# Editing a minibinder against an alcohol dehydrogenase-like domain

The target is an alcohol dehydrogenase-like N-terminal domain-containing protein from Sordariomyceta.

Target sequence: MSTQRNHDGLVLVGARVPYEVRKFPTVSPTGDEIRVNVKWTASTPLDLHQADGGLLVEYPMRTGSTGAGIVVEVGPDVKHFKIGDRVFGFAHQKPEWKTHQEYATAPEWVFGKVR

Starting binder: SVMEEALRIIADAKALGFTVNQPREEDAYGVWGMVAIIDKDFDIVELYSYNDDELTEISLEELAEQI

Predicted complex (target, then binder):
Amino acid sequence: MSTQRNHDGLVLVGARVPYEVRKFPTVSPTGDEIRVNVKWTASTPLDLHQADGGLLVEYPMRTGSTGAGIVVEVGPDVKHFKIGDRVFGFAHQKPEWKTHQEYATAPEWVFGKVR
Amino acid sequence: SVMEEALRIIADAKALGFTVNQPREEDAYGVWGMVAIIDKDFDIVELYSYNDDELTEISLEELAEQI
Repeated sequence: MSTQRNHDGLVLVGARVPYEVRKFPTVSPTGDEIRVNVKWTASTPLDLHQADGGLLVEYPMRTGSTGAGIVVEVGPDVKHFKIGDRVFGFAHQKPEWKTHQEYATAPEWVFGKVR
Repeated sequence: SVMEEALRIIADAKALGFTVNQPREEDAYGVWGMVAIIDKDFDIVELYSYNDDELTEISLEELAEQI
């Protein structure tokens, strides 16, 4: 029996409308993935373009392509990071990788350590 | 150009054996990118952001304080 954890994230629901906050599954990292508690994000031209209904949109969608935070969980194949590491990464290919949410889960090669 | 400077930073880092992560966006509004230079221990040693007008080194010390 499993208990599904959820967290808050920003979602775009259509062109030129305000972001919404919704609950999303807090996925457990598998393989070489790490889960990061996101503390900092940057607004990018892609984020603005997607809000305006431009390229690479499929509404509703999570957003955020860059971010920094603290590693809170690591998958079994992770070799280079541990819980507590401060990290920065470029994470935009999948919904769970996005950085405009409380937790981003993405492969370790997406990130680097911030000392 | 700013793009040429960014490409030179990337090439120099790769020649010295660093890994370089660089998301780059180009659309009707111009070019934006970031460059993270990463050593063998997966530590970020330099971080930059750039657009058509400027390239800026991001202070890792200041970023760490925000995390």

Every structure and binding effect here, however plausible, is computed rather than measured.

## Trial 1

In which direction does D43Q/L63W shift affinity for the target?

Result: Sharply downward, by prediction. The binder's loop residue D43 forms a salt bridge with target R115, and L63, in its second helix, nestles against target W40, F88 and V114. The variant cannot be placed reliably. Lost charge pairing or crowding by tryptophan could be responsible.

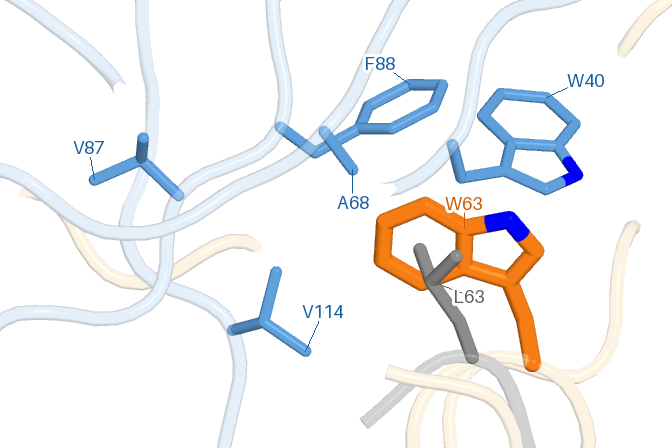
L63W near target W40, F88 and V114, with the old side chain gray, the new one orange and target residues blue. These views use one predicted model apiece and draw its polar contacts as dashes; some don't hold up in repeat predictions, and the text doesn't count them.

## Trial 2

Does A64L/I67T make the binder bind better?

Result: No, predicted binding is much worse. The backbone of A64, in the second helix, hydrogen-bonds to target R86, while terminal I67 touches target K39, A68, G69, I70, R86 and V114. No dependable complex emerges. Threonine may be too small and polar here, though leucine could also interfere.

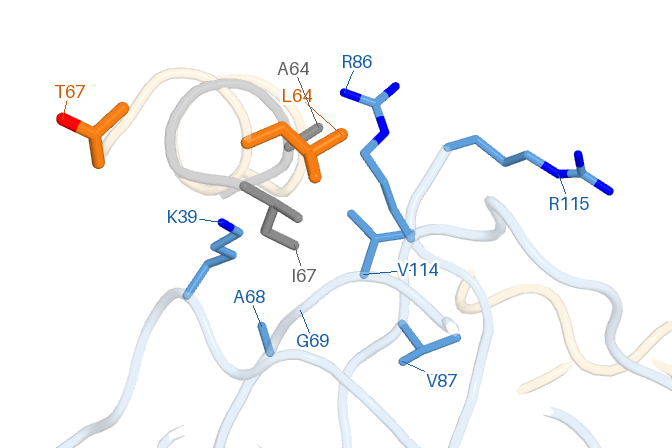
A64L/I67T overlaid on the earlier pose, near target A68, R86 and V114.

## Trial 3

Does N21F/I67A do anything to binding?

Result: Yes, it is predicted to weaken it. Position 21, in the first strand, touches target F90 as either residue. Alanine at 67 keeps only target G69 and R86 from isoleucine's broad patch, so lost nonpolar packing is the likelier cause.

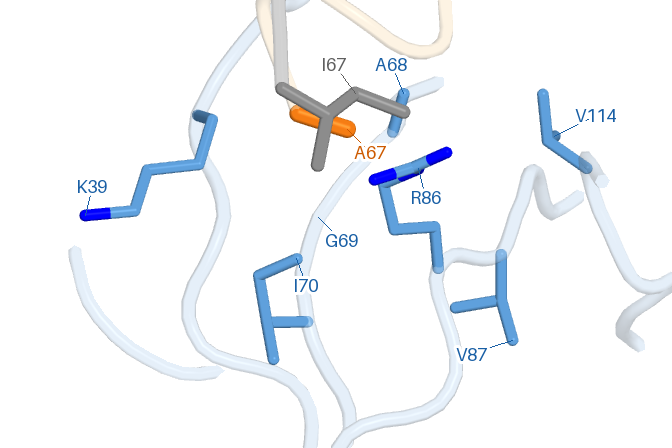
I67A near target G69, I70, R86 and V114.

## Trial 4

What is the verdict on N21T/E25D/F42E/L47M?

Result: Strongly detrimental in the model. In the starting design, strand residues N21, E25 and L47 touch target F90, L46 and F88 respectively, and loop residue F42 lies against target H80 and F81. Swapping that ring for a charge plausibly hurts, but without a trustworthy pose no single edit can be blamed.

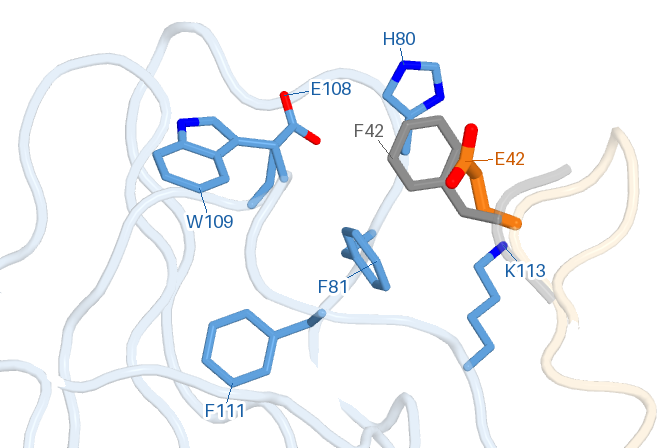
F42E near target H80, F81 and K113.

## Trial 5

How does D27Y/I67M rate as a modification?

Result: Beneficial, the prediction says. In the first strand, D27 only grazes target H49, whereas tyrosine rests against both H49 and P45. Methionine at 67 keeps isoleucine's partners, so the new aromatic packing probably supplies the gain. Both edits carry forward into the current lead.

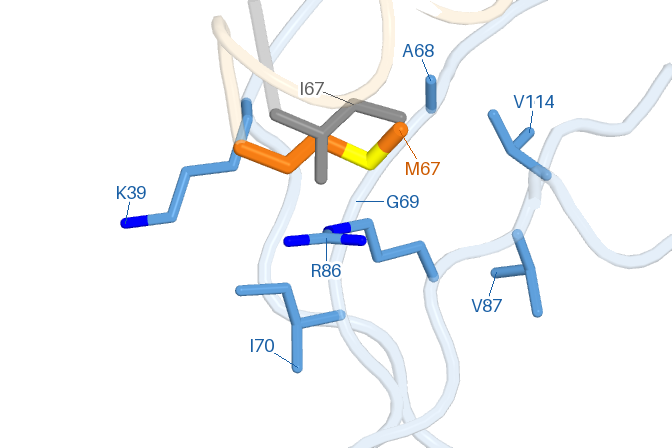
I67M near target K39, A68, I70, R86 and V114.

## Trial 6

Could P23L/F42Y/M67I cost the binder some of its grip?

Result: No, the predicted grip tightens greatly. Leucine keeps proline's contact with target F90 and may suit the first strand better. Y42 gives up target F81, but its hydroxyl allows a hydrogen bond to target H80. Restored I67 keeps most of methionine's contacts. Elsewhere, binder N21 bonds to the backbone of target W109, and Y27 reaches target L55. The credit cannot be divided, and all three edits enter the current lead.

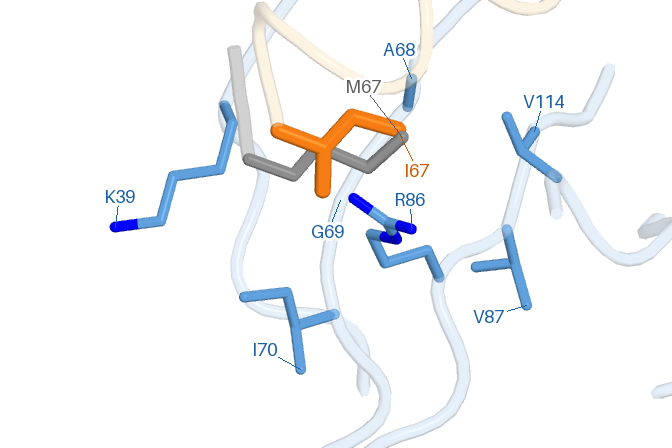
M67I near target A68, I70, R86 and V114.

## Trial 7

Which way does W32M/M34Q/A36Y move affinity?

Result: Steeply down, according to the model. All three sit in the second strand. M32 keeps tryptophan's contacts with target T44 and P45. Q34 trades target F88 for a hydrogen bond to T66, while Y36 spreads beyond target F90 to F88, G89, V110 and F111. Binder N21 and Y42 lose their bonds to target W109 and H80, suggesting that the added bulk disturbs the fit.

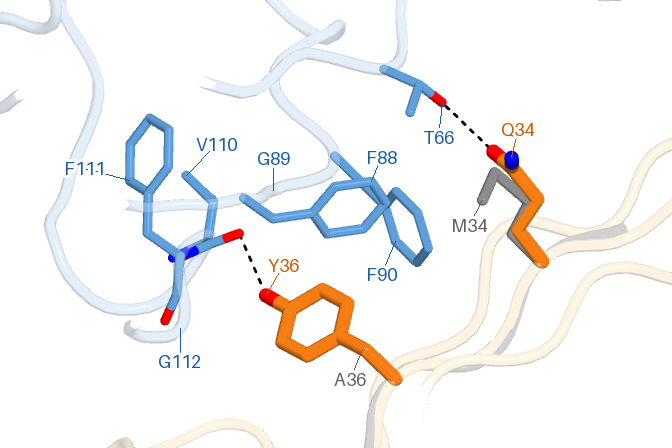
M34Q/A36Y near target T66, F88, F90 and F111.

## Trial 8

Does A6V/L23I/I37V/S49E improve binding?

Result: No, predicted binding stays about the same. Isoleucine at 23 touches target F90 as leucine does, a conservative exchange. Position 6, in the first helix, and strand positions 37 and 49 make no lasting target contact before or after. The current lead stays.

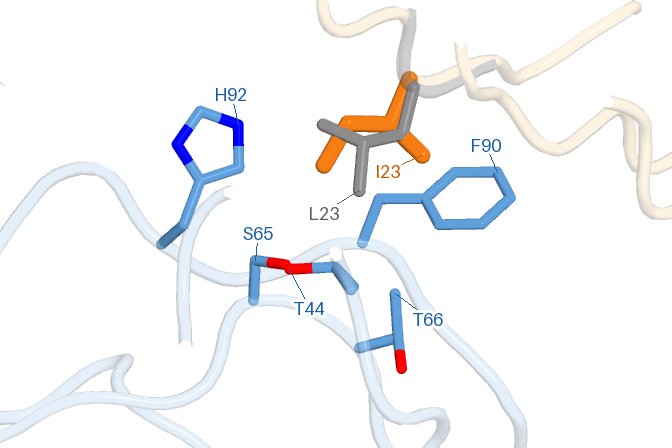
L23I near target S65, F90 and H92.

## Trial 9

Does E4M/L23E/Y27D/Y42G affect binding at all?

Result: Yes, computed binding weakens. E23 keeps target F90 and hydrogen-bonds to H92. D27 bonds to target H49 but gives up tyrosine's packing on P45, H49 and L55. G42 loses target H80, retaining only the backbone bond to K113. Position 4, in the first helix, stays clear of the target. The new polar contacts apparently cannot replace two rings.

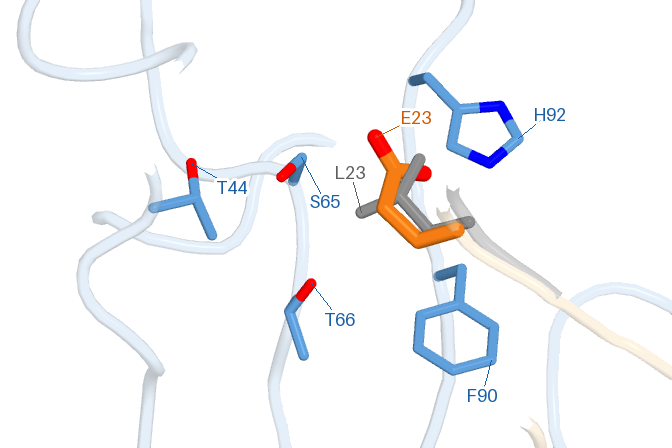
L23E near target F90 and H92.

## Trial 10

What is the verdict on L23R/Y27A/A36L?

Result: Detrimental, as modelled. R23 keeps target F90 and bonds to H92, but A27 retains only target H49 from tyrosine's contacts. L36 reaches target F88 as binder I44 loses it, hinting at competition for space. The missing ring and the crowding could both contribute.

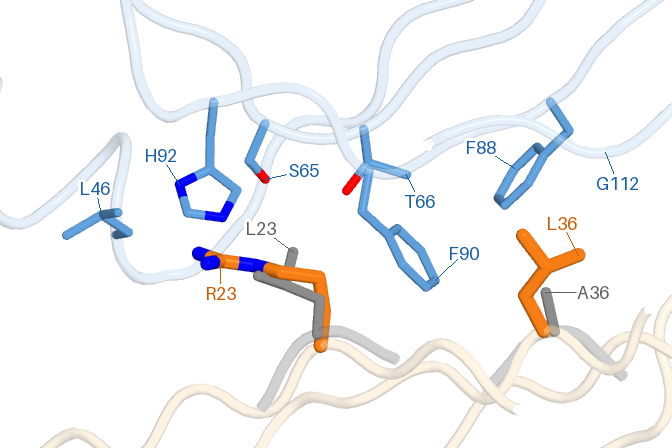
L23R/A36L near target F88, F90 and H92.

## Trial 11

How does A36E/Y42F/I44M/L60H rate?

Result: Harmful, by prediction. E36 bonds to the backbone of target G112 but puts a charge beside F88 and F90, probably a poor match. F42 regains target F81 and loses the H80 hydrogen bond. In the same loop, M44 exchanges packing on target G112 and K113 for V114. In the second helix, H60 only brushes the target, as leucine does.

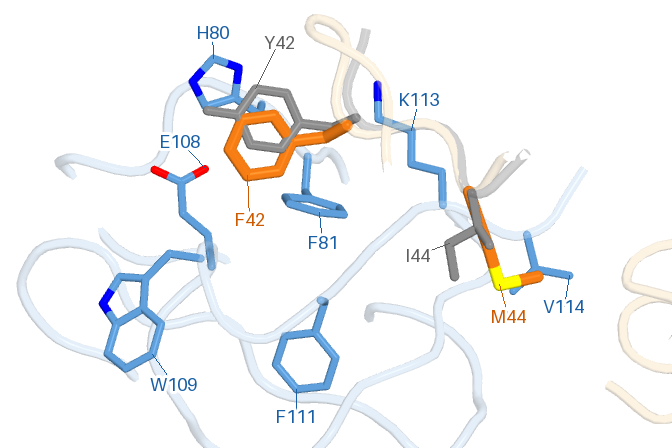
Y42F/I44M near target H80, F81, K113 and V114.

## Trial 12

Could Y29L/M34Y loosen the binder's grip?

Result: Yes, the predicted grip loosens greatly. Loop residue Y29 both touches and hydrogen-bonds to target H49, and leucine does neither. Y34 keeps target F90 but shifts from F88 to T66, as Q34 does in trial 7. Flexible, nonpolar methionine may fit these rings better, though either edit could explain the drop.

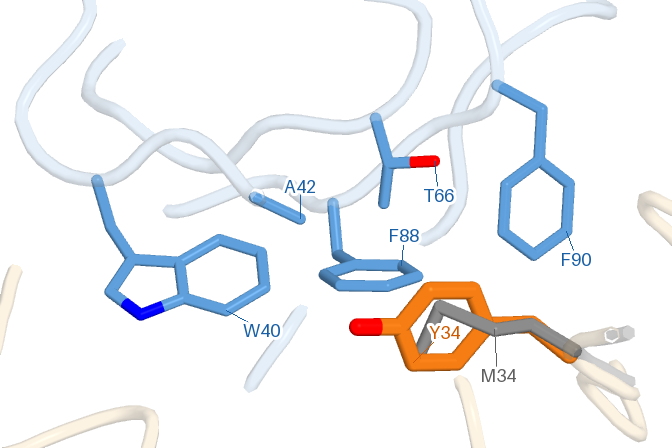
M34Y near target T66, F88 and F90.

## Trial 13

In which direction does N21R/A36F shift affinity?

Result: Far downward, in the prediction. R21 preserves asparagine's contacts and adds packing on target W109. F36 extends from target F90 to F88, F111 and G112. Yet binder Y27 and Y29 lose hydrogen bonds to target L46 and H49 respectively. A large residue at 36 may prop the surfaces apart.

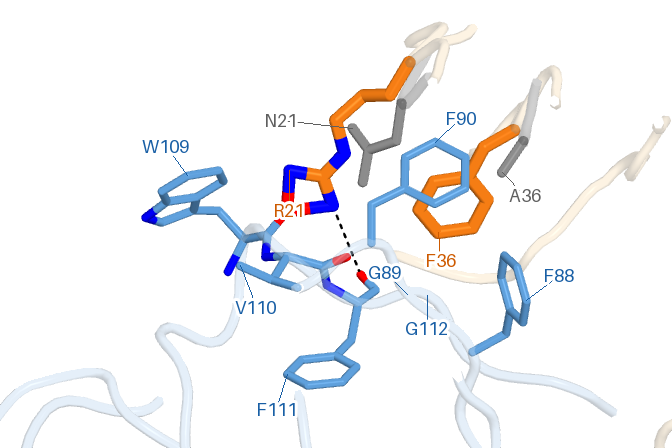
N21R/A36F near target F88, F90, W109 and F111.

## Trial 14

Does K14R/S49E/L60P/E61D make the binder bind better?

Result: Yes, predicted binding goes up. In the second helix, P60 settles against target V114, which leucine only skims, and position 61 goes from no steady contact to brushing target R115. Binder I44 and A64 also gain V114, although L63 loses it and Y42 loses its bond to target H80. Position 14, in the first helix, and position 49 remain off the interface. Repacking around V114 may explain the gain. All four edits join the current lead.

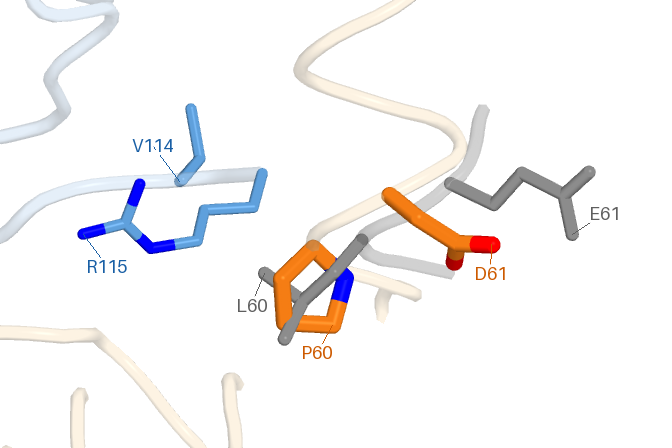
L60P/E61D near target V114 and R115.

## Trial 15

Does Q22R/I38Q/D43L/L63G do anything to binding?

Result: Yes, it is predicted to weaken it severely, leaving no credible pose. Strand residues Q22 and I38 have only glancing contacts in the current lead. Leucine at 43, however, cannot form the salt bridge with target R115, and glycine at 63 has no side chain to meet target W40, A68 and F88. These are the likelier causes.

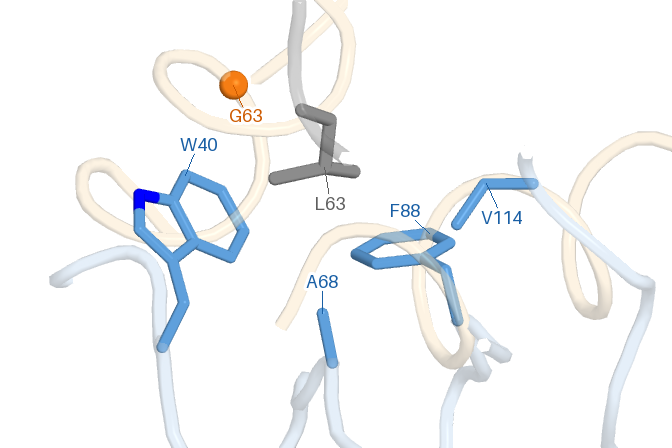
L63G overlaid on the earlier pose, near target W40, A68 and F88.

## Trial 16

What is the verdict on D61R/I67K?

Result: Detrimental, the model suggests. R61 makes fuller contact with target R115 than aspartate does, but pairs like charges. K67 abandons target A68, G69 and R86 and scarcely reaches K39. A positive side chain probably suits this lysine- and arginine-bordered patch poorly.

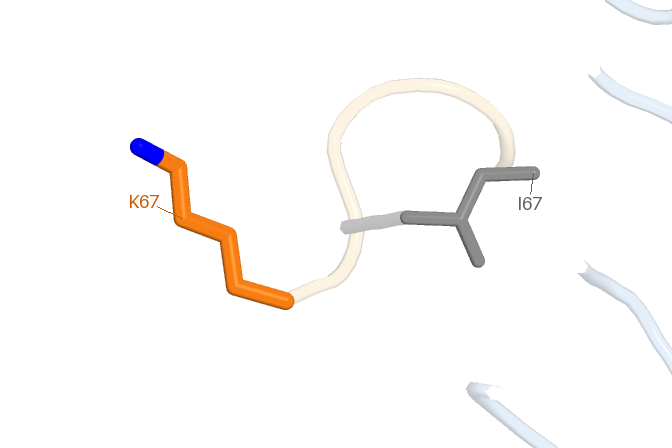
I67K, with the earlier binder overlaid on the new pose and no target residues drawn.

## What this target wants

The best design comes from trial 14. It differs from the start by K14R/P23L/D27Y/F42Y/S49E/L60P/E61D and is predicted to bind far better, with a confidently modelled interface.

Final binder: SVMEEALRIIADARALGFTVNQLREEYAYGVWGMVAIIDKDYDIVELYEYNDDELTEISPDELAEQI

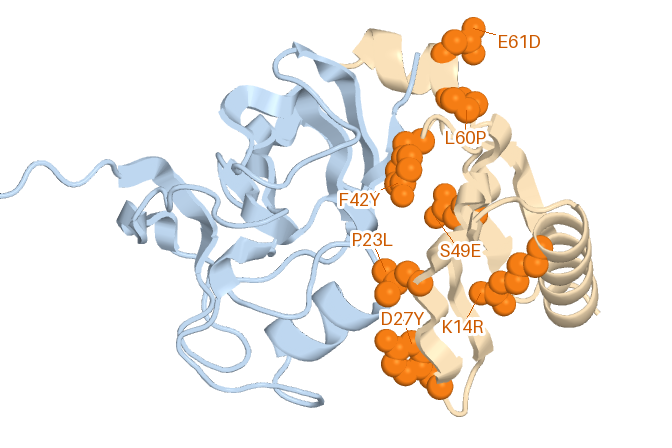
The final complex, with the target pale blue, the binder pale orange and side chains that differ from the start as orange spheres.

Because edits come in groups, preferences at single positions are inferences. The predictions favor nonpolar cover for target F88 and F90: leucine or isoleucine at binder position 23, methionine at 34, a small alanine at 36, and I44 and L47. They favor aromatic residues at binder positions 27, 29 and 32 against target T44, P45 and H49, and a ring at 42 beside target H80, where the side-chain hydrogen bond appears dispensable.

The favored designs also keep N21 beside target F90, backbone bonds from binder positions 41, 42 and 44 to target K113, and D43 paired with target R115. Toward the binder's C-terminus, the predictions favor P60 against target V114, leucine at 63 against target W40 and F88, and isoleucine or methionine at 67.

They disfavor bulk or charge at 36, removing the rings at 27, 29 or 42, neutralizing D43, drastically resizing L63, and small, polar or positive residues at 67. Extra hydrogen bonds do not appear to compensate for lost packing.